Engineer: The target is a C40 family peptidase from Mesorhizobium, possibly one domain of it: MSAAEFVAAARGFLDVSWVHQGRTERGVDCVGLIVLAMRATGIDAPLAADYGRLQDYRQARRYLEQFCDRVGAPEIGDIVLFKTTQTLHMAIVTEVDELRPKRVIQALGPGSKVVEIGLHFPPLMLWRPKWPS

The starting minibinder has 82 residues: SKEEERLEKELAKYQKLYAAKKAELAVKFAEYIAEKKKVKARGSVNAESKRITAAAKKTLGELYKILEKIANIQDDLQDLNQ

Predicted complex (target, then binder):
Amino acid sequence: MSAAEFVAAARGFLDVSWVHQGRTERGVDCVGLIVLAMRATGIDAPLAADYGRLQDYRQARRYLEQFCDRVGAPEIGDIVLFKTTQTLHMAIVTEVDELRPKRVIQALGPGSKVVEIGLHFPPLMLWRPKWPS
Amino acid sequence: SKEEERLEKELAKYQKLYAAKKAELAVKFAEYIAEKKKVKARGSVNAESKRITAAAKKTLGELYKILEKIANIQDDLQDLNQ
């Protein structure tokens, strides 16, 4: 019960609209996507009171370390943090090529939706959910 | 306080190290991506491919350590204000 289930659950949200603090099948933000996909695997990812405001990696680290381990190389089902211009993003890794989260599922942001796309930015942090064994 | 000032100076130091390491990683990661394309076209990994991958991995590991240090300093600063 694991990374594959997490990815499969996350793919169930493809094309769902981005909604600030969204937690339903009709709208999610980046944290909402992770929480809802994680629940499908039997892990209750915590709901921070302001989880839609995870804008920097200190806040993201504090959130993710509650149910993840920091890792040094990506695997499918990992959560990757990366930064585009000014914005920190969180996404679920769906394809890797050794050092790179090659493709990810991401709730893109206001006016957009959940997509599965190629990742062209260096990963800043990689986080592995603590899958039950 | 004196401890707060020390931590703020150290934070500024590591934020500069982060910016420099991020720039270094961008170069190494671009080289890594380009080599992966050559490997796919060539059908094999060679010594140069391994060197490029090892360099990118080392630089990424160094960046992760800097980010962890920054986060720890920020936590210490928050703890002083409680």

What does the site look like?

Analyst: The target offers nonpolar surface at Ala73, Leu99 and Pro123 through Leu126. Its Tyr57 lies between Asp56 and Arg58, while Arg61, Arg70 and Lys83 add positive charge. All structures and binding effects here are computed from modelled interfaces, not measured.

Engineer: What do Leu25Arg in binder helix 1 and Ile70Asn in helix 2 do?

Analyst: The start has no reliable placement on the target, so its contacts are unknown. This mutant ranks worse and is also unplaced. Losing two nonpolar side chains may loosen the helices' packing.

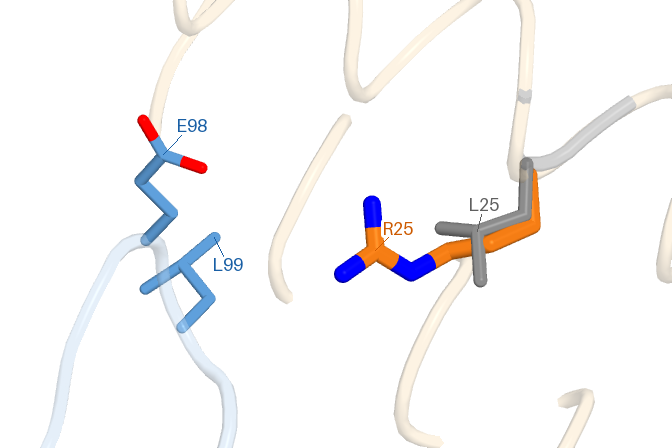
Leu25Arg near target Glu98 and Leu99, with the old binder overlaid on the new pose (old side chain gray, new orange, target blue). These views use one predicted model apiece and draw its polar contacts as dashes; some don't hold up in repeat predictions, and the text doesn't count them.

Engineer: And Tyr18Phe in helix 1 with Asn72Phe in helix 2?

Analyst: Both remove polar groups, and predicted affinity is lower. There is no dependable pose to explain why.

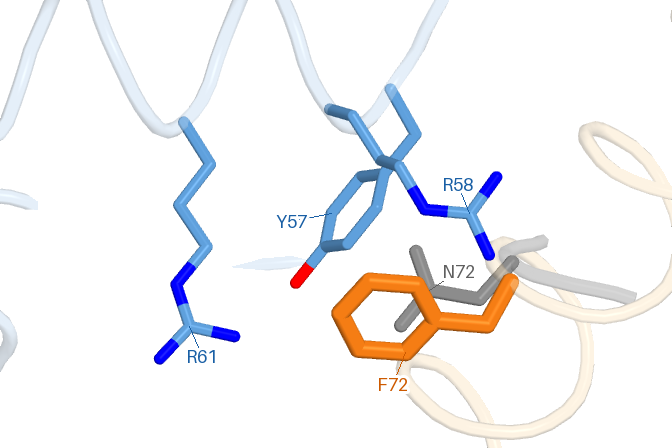
Asn72Phe near target Tyr57, Arg58 and Arg61, old binder overlaid.

Engineer: What about Ile33Leu in helix 1 with Glu68Thr in helix 2?

Analyst: The predicted effect is negative. Contacts remain uncertain, though threonine generally suits a helix less well than glutamate.

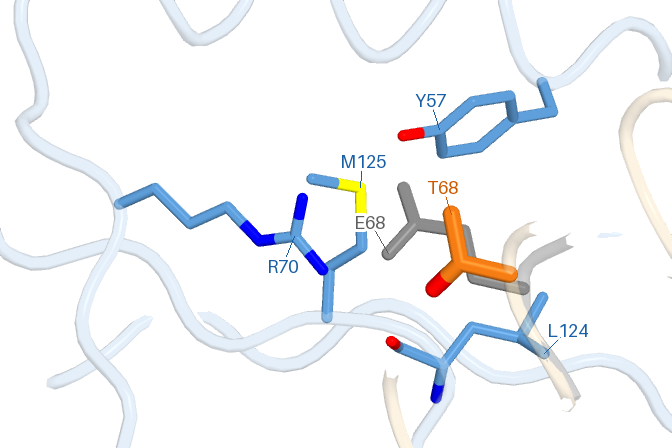
Glu68Thr near target Tyr57, Arg70, Leu124 and Met125, old binder overlaid.

Engineer: Phe29Leu in helix 1 with Gln74Phe in helix 2?

Analyst: One aromatic ring goes and another arrives. The pair ranks worse, again without interpretable contacts, so the start remains the working design.

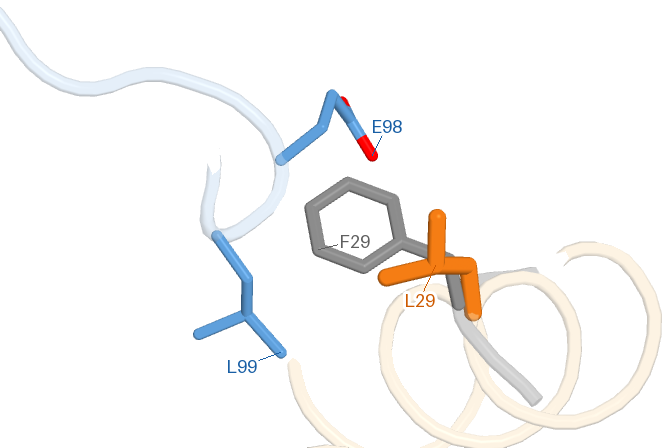
Phe29Leu near target Glu98 and Leu99, old binder overlaid.

Engineer: How does Asp75Asn in helix 2 fare?

Analyst: It removes a charge while preserving size, and is expected to reduce affinity. The charge may matter, but no trustworthy pose shows how.

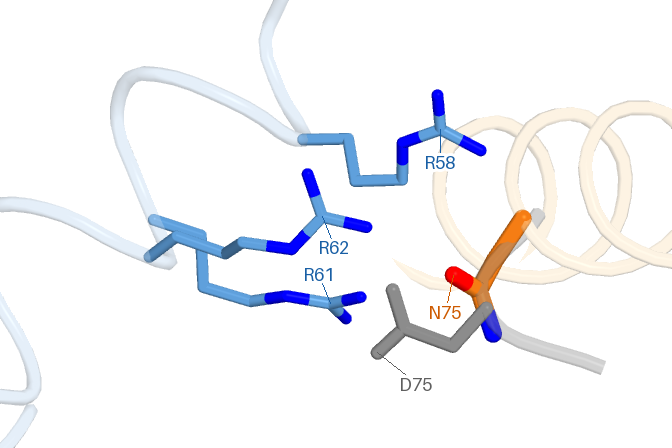
Asp75Asn with target Arg58, Arg61 and Arg62.

Engineer: And Phe29Leu alone?

Analyst: It ranks better and becomes the working design. The binder now has a credible pose, with Leu29 against target Leu99, where the smaller side chain may fit more easily. This points to Gln74Phe as the liability in the earlier pair.

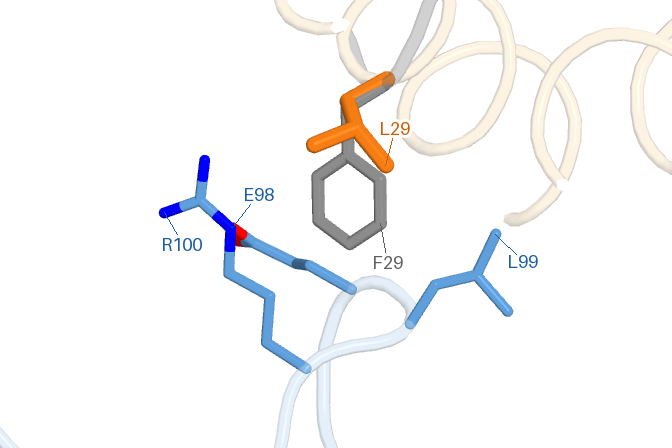
Phe29Leu near target Glu98, Leu99 and Arg100, old binder overlaid.

Engineer: What about Tyr64Val with Asp75Phe, both in helix 2?

Analyst: Tyr64 rests on target Gly72, Pro123, Leu124 and Leu126. Asp75 lies against target Asp56, Tyr57 and Arg58, hydrogen bonding to the backbone of the latter two. Predicted affinity is lower, and the pose becomes uncertain. Losing either the broad ring or those bonds could be responsible.

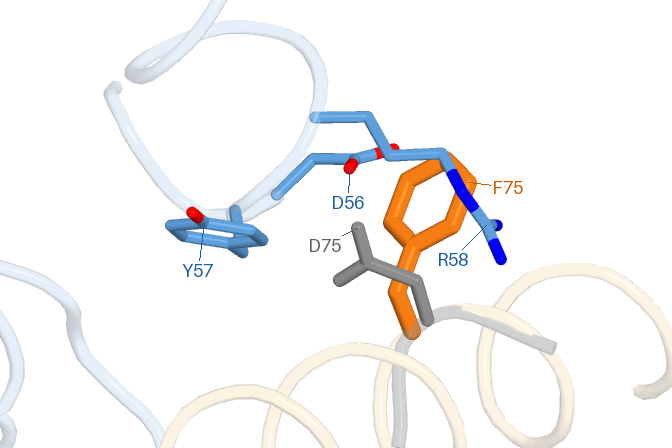
Asp75Phe laid onto the earlier pose, with target Asp56, Tyr57 and Arg58.

Engineer: Does Asp75Glu change anything?

Analyst: It lengthens the acid that holds the target backbone, and the predicted effect is negative. Glu75 keeps those bonds and adds a salt bridge to target Arg58, but binder Asn72 leaves target Tyr57 and binder Gln74 loses its hydrogen bond to target Lys83. The extra length probably displaces its neighbors.

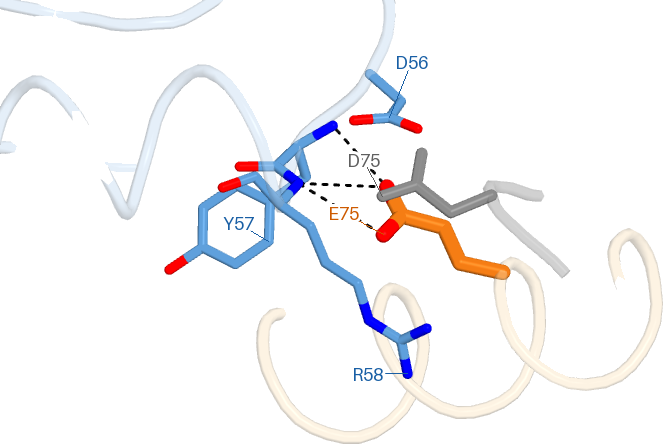
Asp75Glu with target Asp56, Tyr57 and Arg58.

Engineer: Asp75Trp together with Gln78Ser?

Analyst: Asp75 makes those backbone bonds, while Gln78, a turn further along, only grazes target Gln55. The mutant ranks far worse and cannot be placed reliably. Tryptophan's bulky ring cannot accept the same hydrogen bonds, although serine may share the blame.

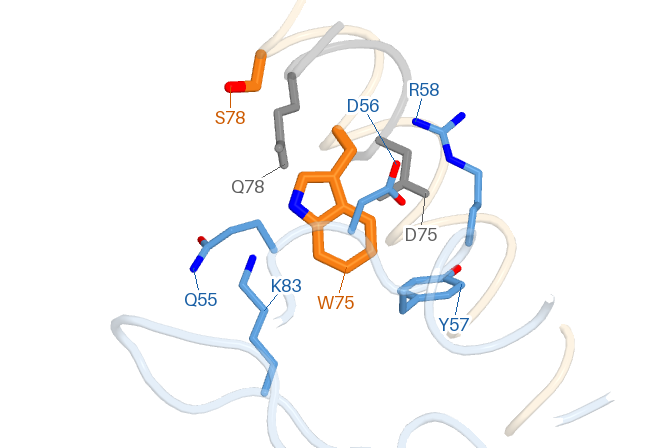
Asp75Trp and Gln78Ser with target Gln55 through Arg58 and Lys83.

Engineer: How about Ala56Met with Glu68Ile in helix 2?

Analyst: Binder Ala56 just brushes target Leu99. Glu68 hydrogen bonds to target Tyr57, forms a salt bridge with Arg70 and touches Met125. Predicted affinity is much lower, with no clear pose. Isoleucine can make neither polar interaction, a plausible cause that this pair does not isolate.

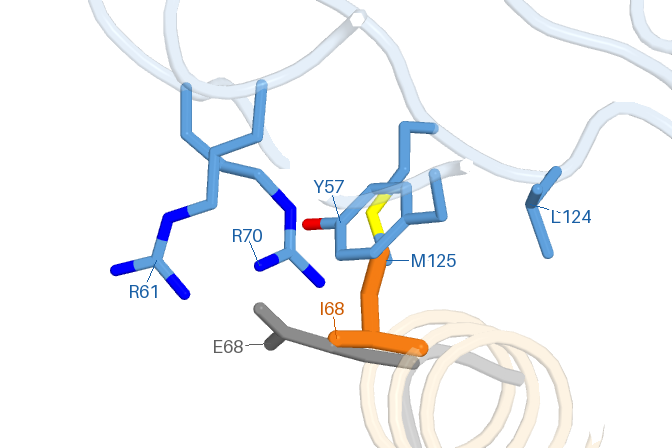
Glu68Ile laid onto the earlier pose, near target Tyr57, Arg70 and Met125.

Engineer: And Ala56Val with Asn72Asp?

Analyst: Ala56 has only that light contact, while Asn72 lies on target Tyr57 and bonds through its own backbone to target Arg58. The pair is expected to reduce affinity. An acid near arginine looks attractive, but the pose is unresolved and the result unexplained.

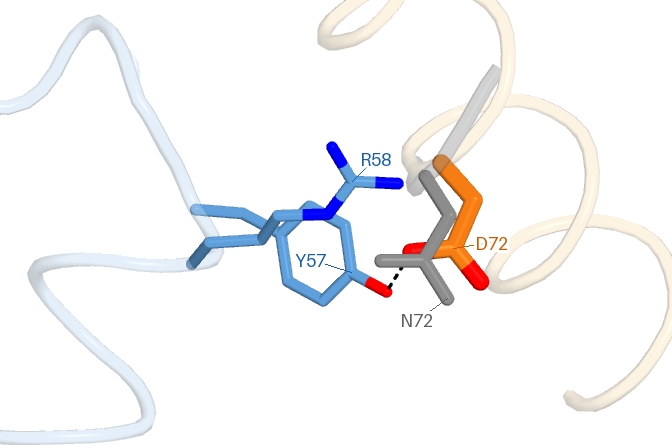
Asn72Asp with target Tyr57 and Arg58.

Engineer: What do Lys65Asp and Gln78Arg do in helix 2?

Analyst: Lys65 hardly reaches target Arg70, and Gln78 skims target Gln55. The predicted effect is strongly positive, and both join the working design. Asp65 forms a salt bridge with target Arg70. Arg78 packs against target Gln55 and bonds to its backbone, despite nearby target Lys83. Binder Tyr64 also gains target Met125. Turning repulsion into attraction and extending the reach at 78 may both contribute.

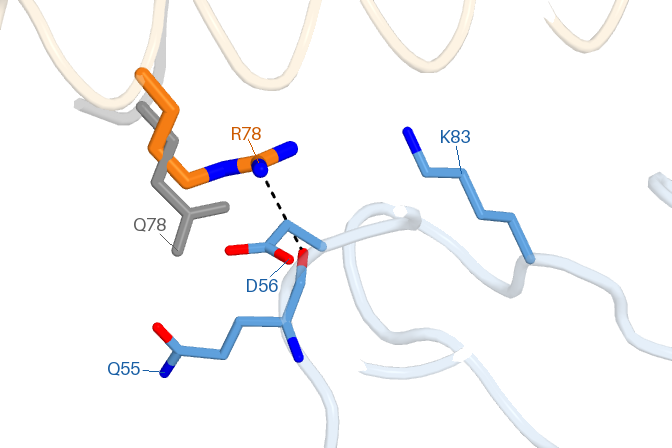
Gln78Arg with target Gln55, Asp56 and Lys83.

Engineer: Ala71Leu with Asn72Tyr?

Analyst: Ala71 touches target Tyr57, and Asn72 now has only its backbone bond to target Arg58. These mutations are expected to enhance affinity, and both are kept. Leu71 spans target Tyr57 and Leu124. Tyr72 lies against target Tyr57, Arg58 and Arg61, hydrogen bonding to Arg61. Fuller packing seems to outweigh losses elsewhere, including binder Asp79's salt bridge to target Arg58.

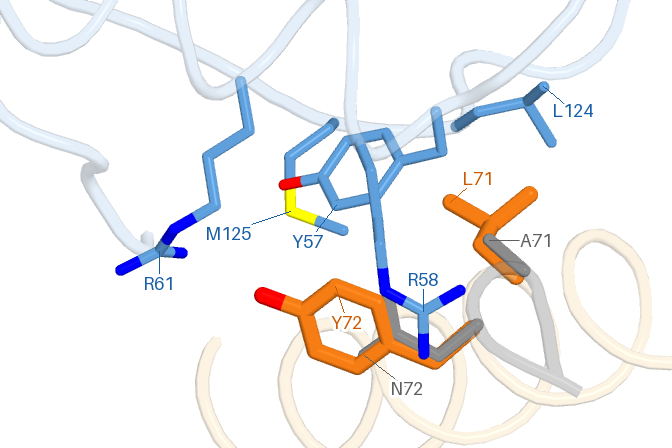
Ala71Leu and Asn72Tyr with target Tyr57, Arg58, Arg61, Leu124 and Met125.

Engineer: What about Leu60His with Tyr72Trp?

Analyst: Leu60, in helix 2, sits on target Ala73, and Tyr72 has the contacts just described. This ranks far worse. His60 only grazes target Gly72 and Leu99, while Trp72 keeps its packing partners but lacks the bond to target Arg61. Binder Leu71 also loses target Leu124. Poorer nonpolar contact and the missing hydroxyl could each matter.

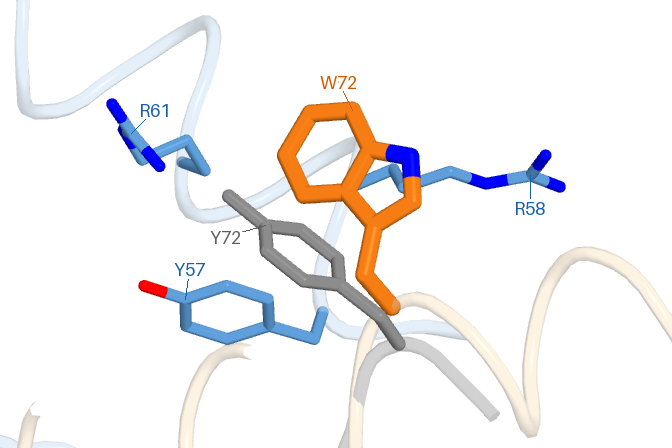
Tyr72Trp with target Tyr57, Arg58 and Arg61.

Engineer: Asp75Ala with Asp76Glu?

Analyst: Asp75 holds the target backbone, and neighboring Asp76 forms a salt bridge with target Arg58. Predicted affinity is much lower. Ala75 merely touches that arginine, and Glu76 finds no lasting partner, so the likely cost is losing both sets of polar interactions.

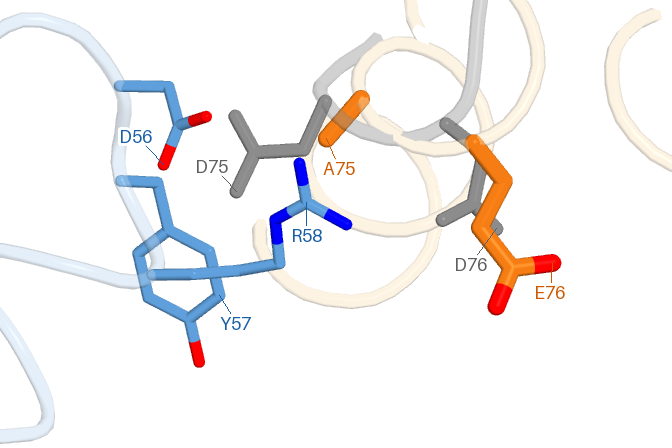
Asp75Ala and Asp76Glu with target Asp56, Tyr57 and Arg58.

Engineer: And Asp75Pro by itself?

Analyst: It replaces the same backbone-binding acid, and the predicted effect is strongly negative. Pro75 makes no stable target contact, and binder Leu71, Tyr72 and Asp76 each lose an interaction. Proline probably distorts the helix as well as removing the carboxylate.

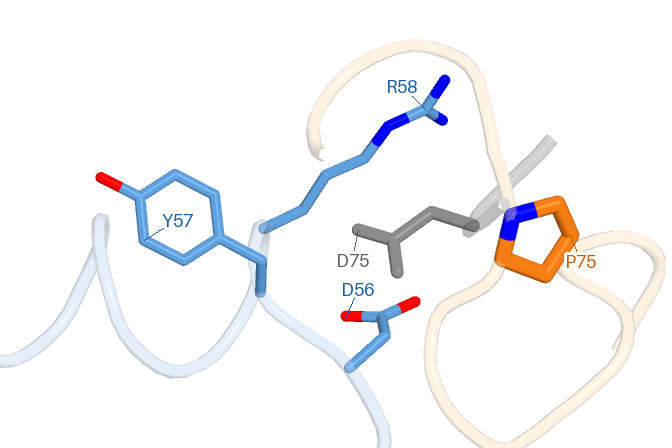
Asp75Pro with target Asp56, Tyr57 and Arg58.

Engineer: How does Leu60Pro fare?

Analyst: Leu60 covers target Ala73, and replacing it this way is expected to reduce affinity sharply. Pro60 meets target Gly72 instead. Binder Tyr64 loses target Leu126, and binder Glu68 stops packing against target Arg70 and Met125, suggesting a disturbance that travels along the helix.

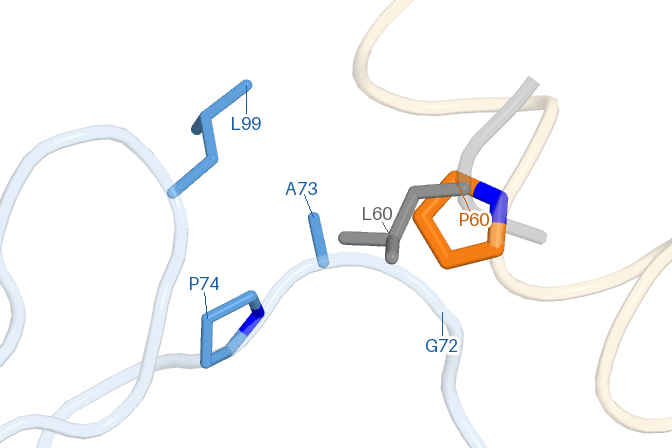
Leu60Pro with target Gly72, Ala73, Pro74 and Leu99.

Engineer: Leu71Pro with Asp75Phe?

Analyst: Leu71 bridges target Tyr57 and Leu124, and Asp75 bonds to the target backbone. The mutant ranks far worse and has no reliable pose. A disrupted helix, lost hydrogen bonds or both could account for it.

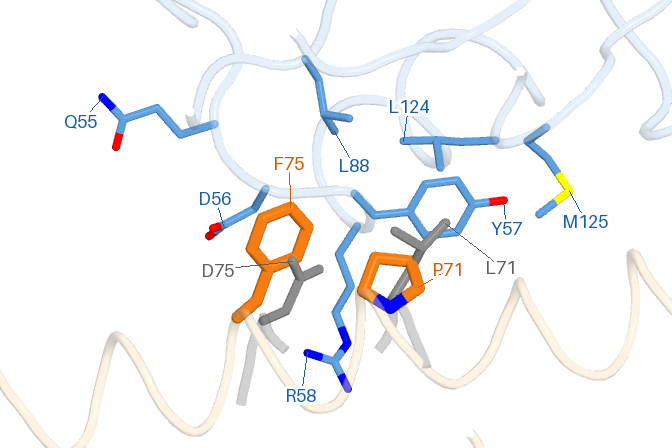
Leu71Pro and Asp75Phe laid onto the earlier pose, near target Asp56, Tyr57, Arg58 and Leu124.

Engineer: Which design comes out best overall?

Analyst: The working design carrying Phe29Leu, Lys65Asp, Ala71Leu, Asn72Tyr and Gln78Arg. It ranks far better than the start and has a confidently predicted interface: SKEEERLEKELAKYQKLYAAKKAELAVKLAEYIAEKKKVKARGSVNAESKRITAAAKKTLGELYDILEKILYIQDDLRDLNQ

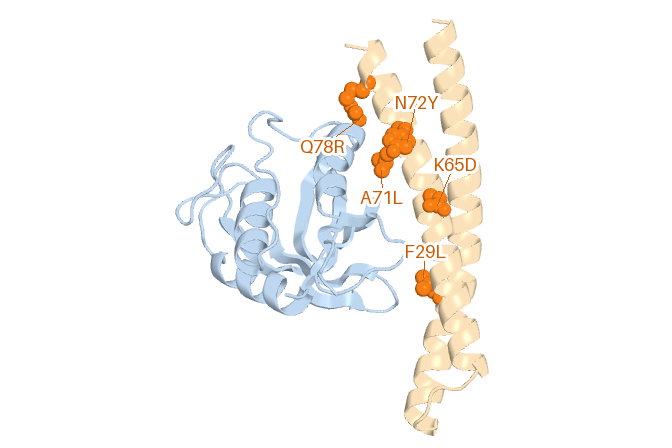
The final complex, with the target pale blue, the binder pale orange and side chains changed from the start as orange spheres.

Engineer: So what does this target want from a binder?

Analyst: The predictions favor an interface carried mostly by helix 2. Nonpolar and aromatic side chains at binder positions 60, 64, 67 and 71 cover target Gly72, Ala73 and Leu124 through Leu126. Binder Leu71 and Tyr72, favored as a pair, both pack against target Tyr57. Helix 1 adds Leu29, Tyr32 and Ile33 over target Glu98 and Leu99, with leucine preferred to phenylalanine at 29.

They also favor well-placed charges: binder Asp65 and Glu68 at target Arg70, binder Asp76 at target Arg58, and binder Arg78, which pairs with target Asp56 in the final model. Binder position 75 favors aspartate, short and charged, against the target backbone despite the like charge of Asp56. Even asparagine and glutamate rank worse there.

The models argue against proline within helix 2, against giving up polar bonds for nonpolar bulk, and against adding a salt bridge at the expense of neighboring contacts.